Mutating a minibinder against DsbA

A histidine sits between the two catalytic cysteines of the thiol:disulfide interchange protein DsbA, in the Cys-Pro-His-Cys motif that introduces disulfide bonds into periplasmic proteins. A 70-residue helical minibinder is modelled against this histidine and the surface around it.

Target sequence: MKKIWLALAGMVLAFSASAAQISDGKQYITLDKPVAGEPQVLEFFSFYCPHCYQFEEVLHVSDNVKKKLPKGTKMTKYHVEFLGPLGKELTQAWAVAMALGVEDKVTVPLFEAVQKTQTVQSAADIRKVFVDAGVKGEDYDAAWNSFVVKSLVAQQEKAAADLQLQGVPAMFVNGKYQINPQGMDTSSMDVFVQQYADTVKYLVDKK

Starting binder: MASVLVRALKKLTPEQQKQYLEILKEILAKKNAPTPKDYWEEFQKNKDFYKEILSPEEFEELKEEIKRMQ

A model of the two together, with the target as the first chain:
């Protein structure tokens, strides 16, 4: 009797420990108008966006989400044009970063150049940030003028329009769900970010 | 804009983290993109928090950064 009771108690605790209370209208919102053909995990940001900078440098939201997802799950970041005087130029520069696969090299330097040192005043200043980060200027220039980058700019603009994007940072799953930071546990930064990442994983698994 | 704030946010106590995250949730809850006015109103509403976590010089720098958004 006692041995059987302890085994049943252990089994119940194991099942209870895996339960998460992630629900529609709390940690995420189901979109009224789902959009087919969007990247599976899609984040929108701007280098001008103060909270996007905090998501990157303080909370590390994208990195924590990536750690929770199955290997090979593609996370996509799109830049938006509606913030700051160089919003369009930064969207094209981000397309260059995607085309060259140098997002990890330039993300922090671009945030710092735009918001910390405020040294980005022209398209040429954006280019300098890439070169200083180790991107060959010739590769940057060829990509900047390429049809691949024009296509990537159009993809970023279309996704923002189709999803009716109104603010950044924002994250969408399968063009159906939007992460709702307002519904997250605020007891600490780690708890907030882990719940954010758990919500993304839940939605990816939900399909 | 958030440059001085990024350094301070990395050093918050647990209670300060909770307060920061409540501020973050409020600004992110807006249905439309936060406007320059929304950032200014959030700053004004939460001045005491920003004065607590920033030096007087850093506080004035943050204020000027938000003004430049306008």
């Amino acid at each position: 009797m006692k041995k059987i009771w302890l085994a049943l108690a252990g089994m119940v605790l194991a099942f209870s420990a895996s339960a998460a209370q992630i629900s529609d209208g709390k940690q995420y919102i189901t979109l009224d108008k789902p959009v087919a053909g969007e990247p599976q995990v899609l984040e929108f940001f701007s280098f001008y966006c103060p909270h996007c900078y905090q998501f990157e440098e303080v909370l590390h939201v994208s990195d924590n989400v990536k750690k929770k997802l199955p290997k090979g799950t593609k996370m996509t970041k799109y830049h938006v044009e509606f913030l700051g005087p160089l919003g369009k130029e930064l969207t094209q520069a981000w397309a260059v970063a995607m085309a060259l696969g140098v997002e990890d090299k330039v993300t922090v330097p671009l945030f710092e150049a735009v918001q910390k040192t405020q040294t980005v005043q022209s398209a040429a200043d954006i280019r300098k940030v890439f070169v200083d980060a180790g991107v060959k200027g010739e590769d940057y220039d060829a990509a900047w003028n390429s049809f691949v980058v024009k296509s990537l700019v159009a993809q970023q603009e279309k996704a923002a329009a189709d999803l009716q994007l109104q603010g950044v940072p924002a994250m969408f799953v399968n063009g159906k769900y939007q992460i709702n930071p307002q519904g997250m546990d605020t007891s600490s930064m780690d708890v907030f970010v882990q719940q954010y990442a758990d919500t993304v994983k839940y939605l990816v698994d939900k399909k | 804009m958030a440059s001085v704030l990024v350094r301070a946010l990395k050093k918050l106590t647990p209670e300060q983290q909770k307060q920061y995250l409540e501020i973050l949730k409020e600004i992110l809850a807006k249905k439309n993109a936060p406007t320059p006015k929304d950032y200014w109103e959030e700053f004004q509403k939460n001045k005491d928090f920003y004065k607590e976590i920033l030096s007087p010089e850093e506080f004035e720098e943050l204020k000027e950064e938000i003004k430049r958004m306008q």

All structures and binding effects here are computed, not measured. Each step mutates the reference, meaning the best design so far, and is compared with it.

Step 1. The bottom line on V6F with R68T is much poorer predicted binding. In binder helix 1, V6 rests on target Y53 and V58, whereas the bulkier phenylalanine trades Y53 for E57. In helix 4, the short threonine touches target Q118 but lacks the arginine's hydrogen bond to it. Either change could be responsible.

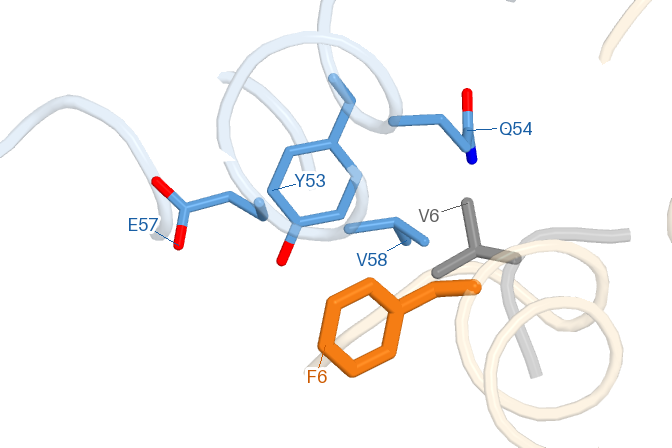
V6F beside target Y53, E57 and V58, with the old side chain in gray, the new one in orange and target residues in blue. The close-ups each come from a single predicted structure, whose polar contacts are dashed; a bond that most other predictions lack is treated as absent in the text.

Step 2. The model says L9Y with L21Q greatly weakens the interface. Binder L9, in helix 1, lies against target Q54 and V58, while L21, in helix 2, fits among target T186, S188, M189 and F192. The variant cannot be placed reliably, so extra bulk at 9 and a polar amide at 21 are only plausible causes.

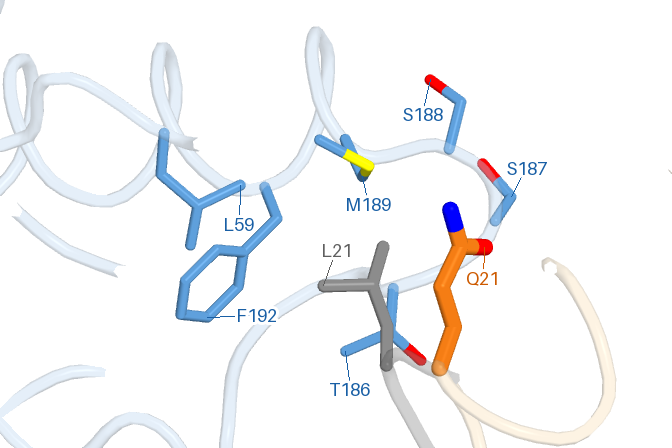
L21Q with target T186, S188, M189 and F192.

Step 3. Predicted affinity following L9M and K31E turns out far lower. Methionine keeps the contacts with target Q54 and V58 and also reaches target M189, which binder Y20 stops touching. Binder loop position 31 only grazes target Q166, before and after. The methionine may crowd Y20, though the charge reversal could also contribute.

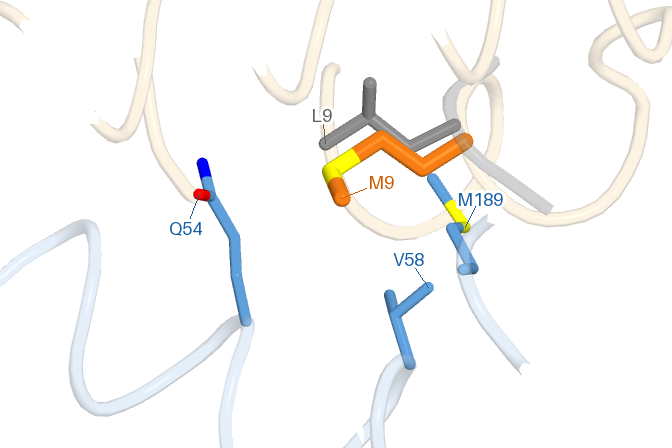
L9M with target Q54, V58 and M189.

Step 4. Modelling suggests that, upon Q17L, the binder loses much of its affinity. Q17, in helix 2, leans on target M189 and hydrogen-bonds to its backbone. Leucine's side chain cannot make that bond, and no dependable binding mode emerges. The amide probably helps locate this end of the helix.

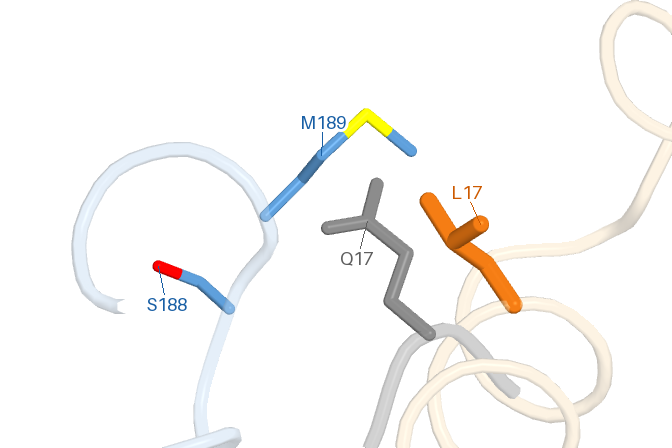
Q17L with target S188 and M189.

Step 5. Introducing L21M into the binder sharply decreases its predicted affinity. Methionine still meets target T186, M189 and F192 but misses S188, and binder E22 no longer packs against target T186. Hydrophobicity alone appears insufficient here, and a flexible, unbranched chain may fill the site less well than leucine.

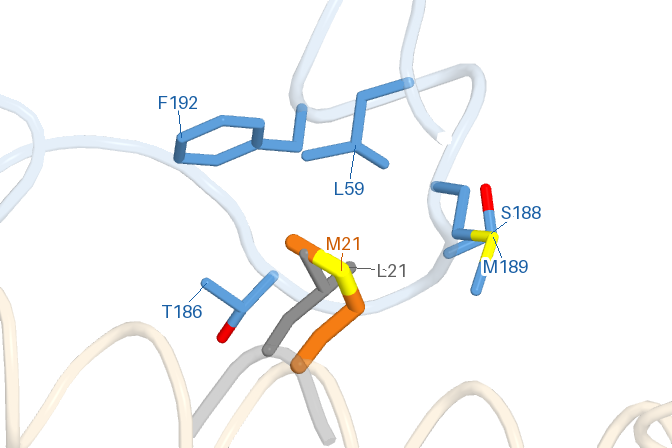
L21M with target T186, S188, M189 and F192.

Step 6. For S3L, the bottom line is that predicted binding is essentially unaffected. Either residue, in the binder's N-terminal loop, lies against target K116. Hydrogen bonds appear from binder M1 to target Q115 and from binder K10 to the backbone of target E57, without evident benefit. The mutation is not kept.

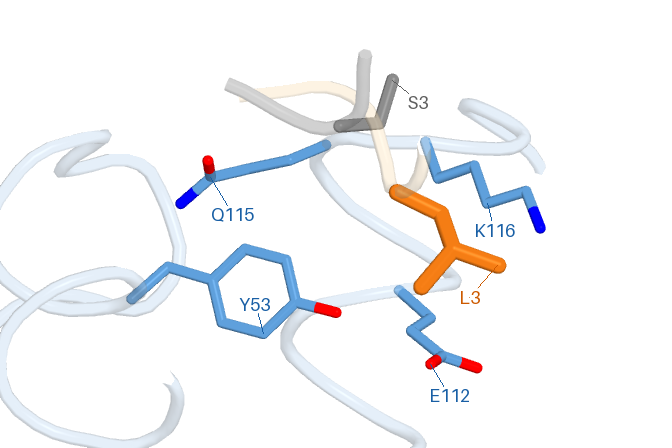
S3L with target Y53, E112, Q115 and K116.

Step 7. According to the model, Q17M with E22P severely weakens the interface. The variant has no trustworthy placement, but neither new side chain could make the original hydrogen bonds, from binder Q17 to target M189 and from binder E22 to target T186. Proline also lacks a backbone NH and may distort helix 2.

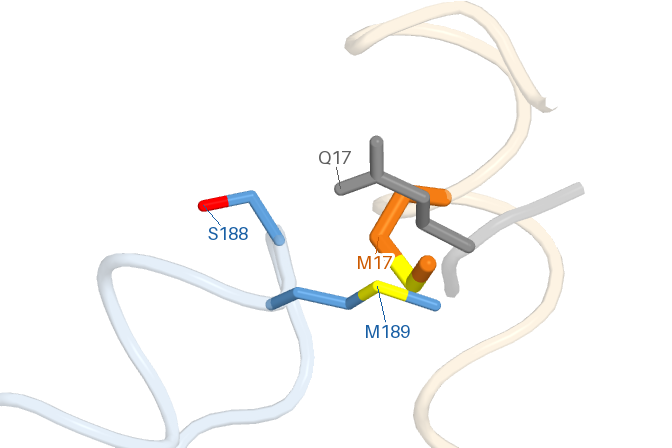
Q17M, with the variant laid onto the earlier design's pose, near target S188 and M189.

Step 8. Computed affinity after L21S is far lower. Small, polar serine is unlikely to replace leucine's packing against target M189 and F192, and the binder's position becomes uncertain. With no second mutation involved, this points to binder L21 as a hydrophobic anchor.

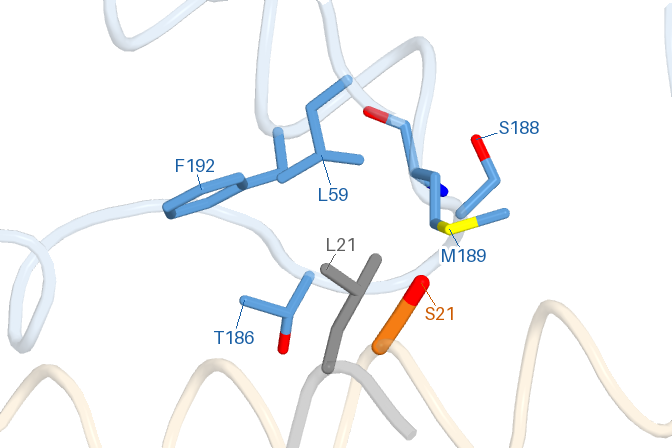
L21S with target T186, S188, M189 and F192.

Step 9. Modelling suggests that, upon A2S and K31D, the binder retains about the same affinity. Its loop position 2 lets go of target Y53, and position 31 still only brushes target Q166. Tolerance of an acid at 31 hints that L9M was the costlier mutation in step 3. The starting design remains the reference.

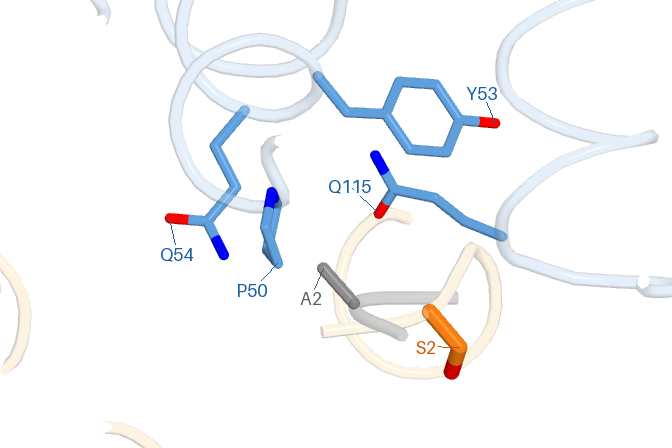
A2S with target P50, Y53, Q54 and Q115.

Step 10. Introducing I27F increases the binder's predicted affinity. Both residues, in helix 2, contact target H51, the active-site histidine. The partner is unchanged, so the gain presumably reflects fit, with a flat aromatic ring offering the imidazole a broader surface than isoleucine does. This design becomes the reference.

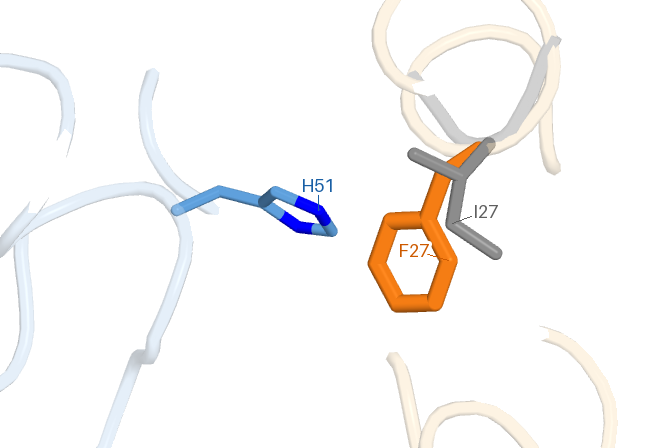
I27F with target H51.

Step 11. The upshot of Y20H with Y39I is much poorer modelled binding. In binder helix 2, H20 keeps the hydrogen bond to target Q54 and the contact with target M189, but no longer packs against Q54. In helix 3, I39 still touches target P50. New contacts from binder P34 to target L83 and from binder E65 to target Q118 do not compensate. At least one of the large tyrosine side chains seems to matter.

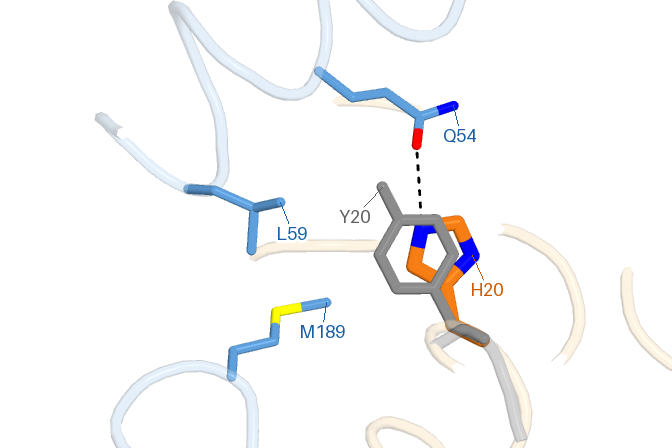
Y20H with target Q54, L59 and M189.

Step 12. The model says K25Q with P34M strengthens the interface. In helix 2, K25 hydrogen-bonds to the backbone of target Q182. Glutamine, whose amide both donates and accepts, extends this to the backbones of target P181 and M184. In the following binder loop, P34 hardly reaches the target, while M34 settles against target F82, G167 and V168 and pairs backbone to backbone with Q166. It takes over the F82 contact and that pairing from binder A33. Binder P36 also gains target L83, and binder E22 loses its hydrogen bond to target T186. Either mutation could explain the gain, and both pass into the reference.

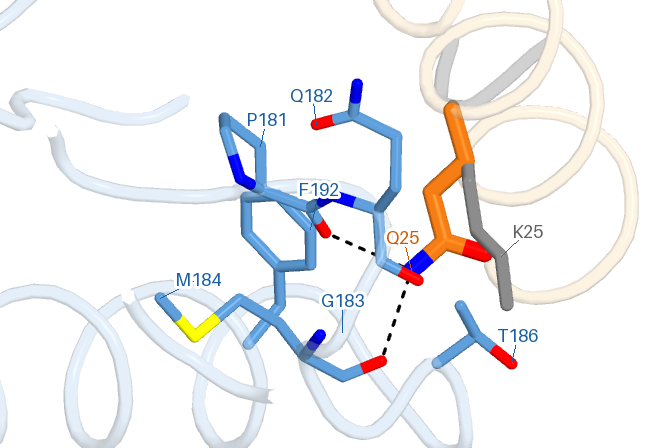
K25Q with target P181, Q182, M184 and T186.

Step 13. Predicted affinity following L21I and A33P turns out lower. Like methionine earlier, isoleucine retains target T186, M189 and F192 but loses S188. Proline in the binder loop gives up A33's remaining backbone hydrogen bond to target Q166. Added contacts from binder K10 and L12 do not make up the difference. This fits a preference for leucine's shape at 21, although the proline may share the blame.

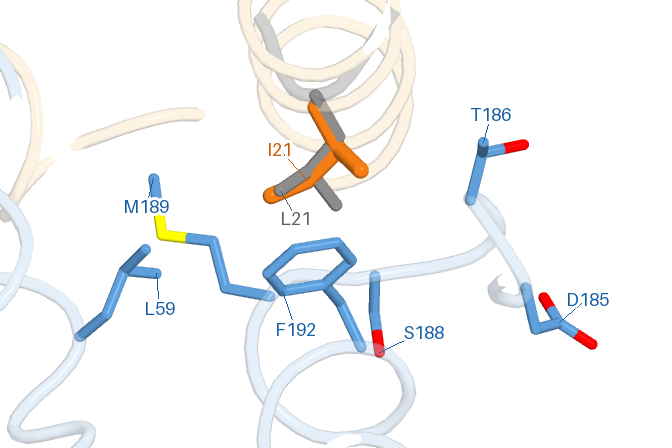
L21I with target T186, S188, M189 and F192.

Step 14. Upon M34N, modelling suggests, the binder keeps roughly its affinity. Asparagine stays against target G167 and hydrogen-bonds to the backbone of target V168, while the contacts with target F82 and Q166 go, as does that of binder P36 with target L83. Polar bonding, including a new link from binder E65 to target Q118, may offset the lost packing. Methionine looks replaceable, but the reference keeps it.

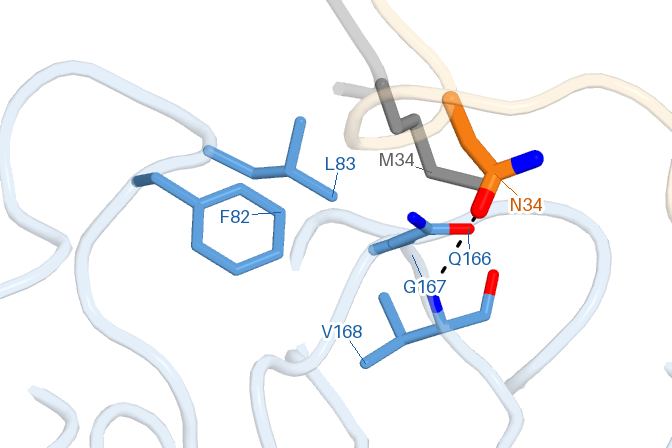
M34N with target F82, Q166, G167 and V168.

Step 15. Introducing A33K leaves the binder's expected affinity about unchanged. Lysine preserves the loop's backbone hydrogen bond to target Q166 and adds packing against target F82 and Q166. The cost of ordering a long, flexible side chain may cancel the benefit. The reference retains alanine.

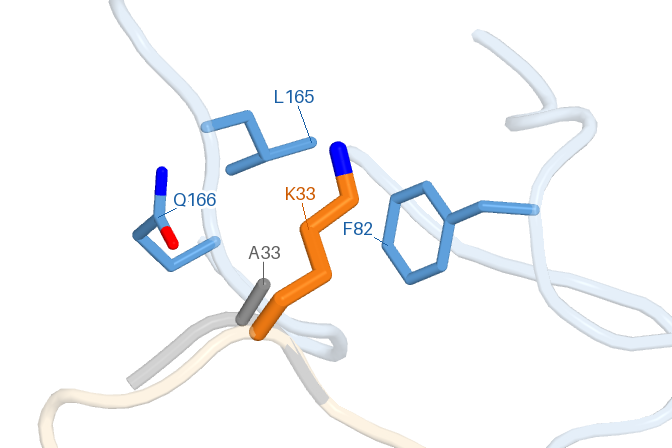
A33K with target F82, L165 and Q166.

Step 16. The bottom line on A2G with E65D is little effect on predicted binding. Binder position 2 stays at the fringe of the interface. In helix 4, aspartate forms a hydrogen bond to target Q118, which glutamate only skims. Such a bond may be worth little in competition with water, and neither mutation is carried forward.

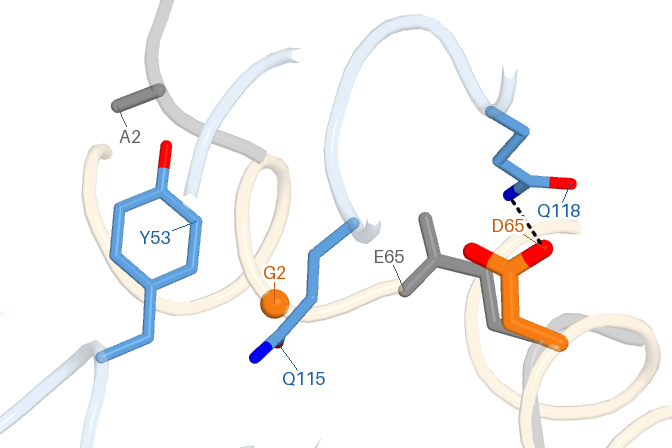
A2G and E65D, with the old binder laid onto the new pose, near target Y53, Q115 and Q118.

Step 17. The model indicates that K18D weakens the interface. Aspartate in helix 2 keeps lysine's hydrogen bond to target T186 and adds packing there, so local contacts do not explain the result. Farther away, binder M34 loses target F82 and its backbone pairing with target Q166, and binder P36 leaves target L83. The charge reversal may shift how the binder sits, and it is not kept.

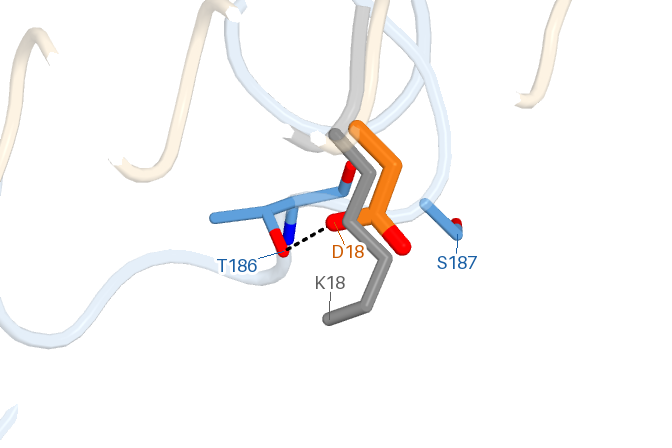
K18D with target T186 and S187.

The best design overall is the reference from step 12, carrying I27F, K25Q and P34M. It is predicted to bind far better than the start, and its interface is modelled with confidence.

Final binder: MASVLVRALKKLTPEQQKQYLEILQEFLAKKNAMTPKDYWEEFQKNKDFYKEILSPEEFEELKEEIKRMQ

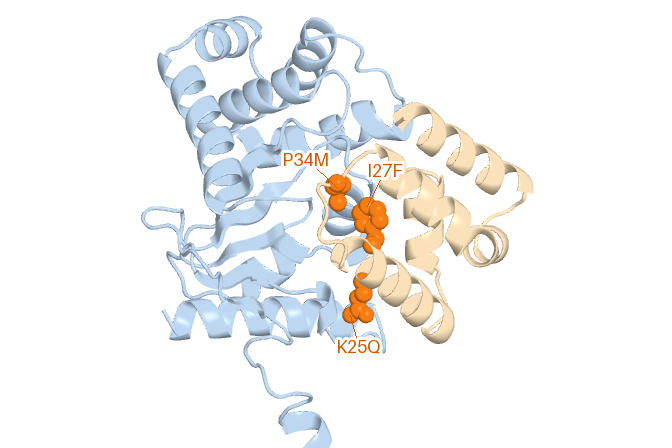
The final complex, with the target in pale blue, the binder in pale orange and the side chains changed by I27F, K25Q and P34M as orange spheres.

The predictions favor a binder whose helix 2 carries the interface. They prefer glutamine at 17 to bond with the backbone of target M189, leucine at 21 against target M189 and F192, and phenylalanine at 27 against target H51. Glutamine at 25, facing the target backbone from P181 to M184, is favored together with replacing proline at 34, where methionine and asparagine serve about equally. Binder V6, L9, Y20, Y39 and R68 are sensible to retain, though each was changed only alongside another position.

The predictions argue against swapping L21 even for a similar hydrophobic residue, removing the amide at 17, or placing aspartate at 18. Proline at 22 or 33 is also suspect, on the evidence of paired mutations. Binder positions 2, 3, 31 and 65 appear more tolerant, and extra contacts at the edge of the site bring no clear predicted gain.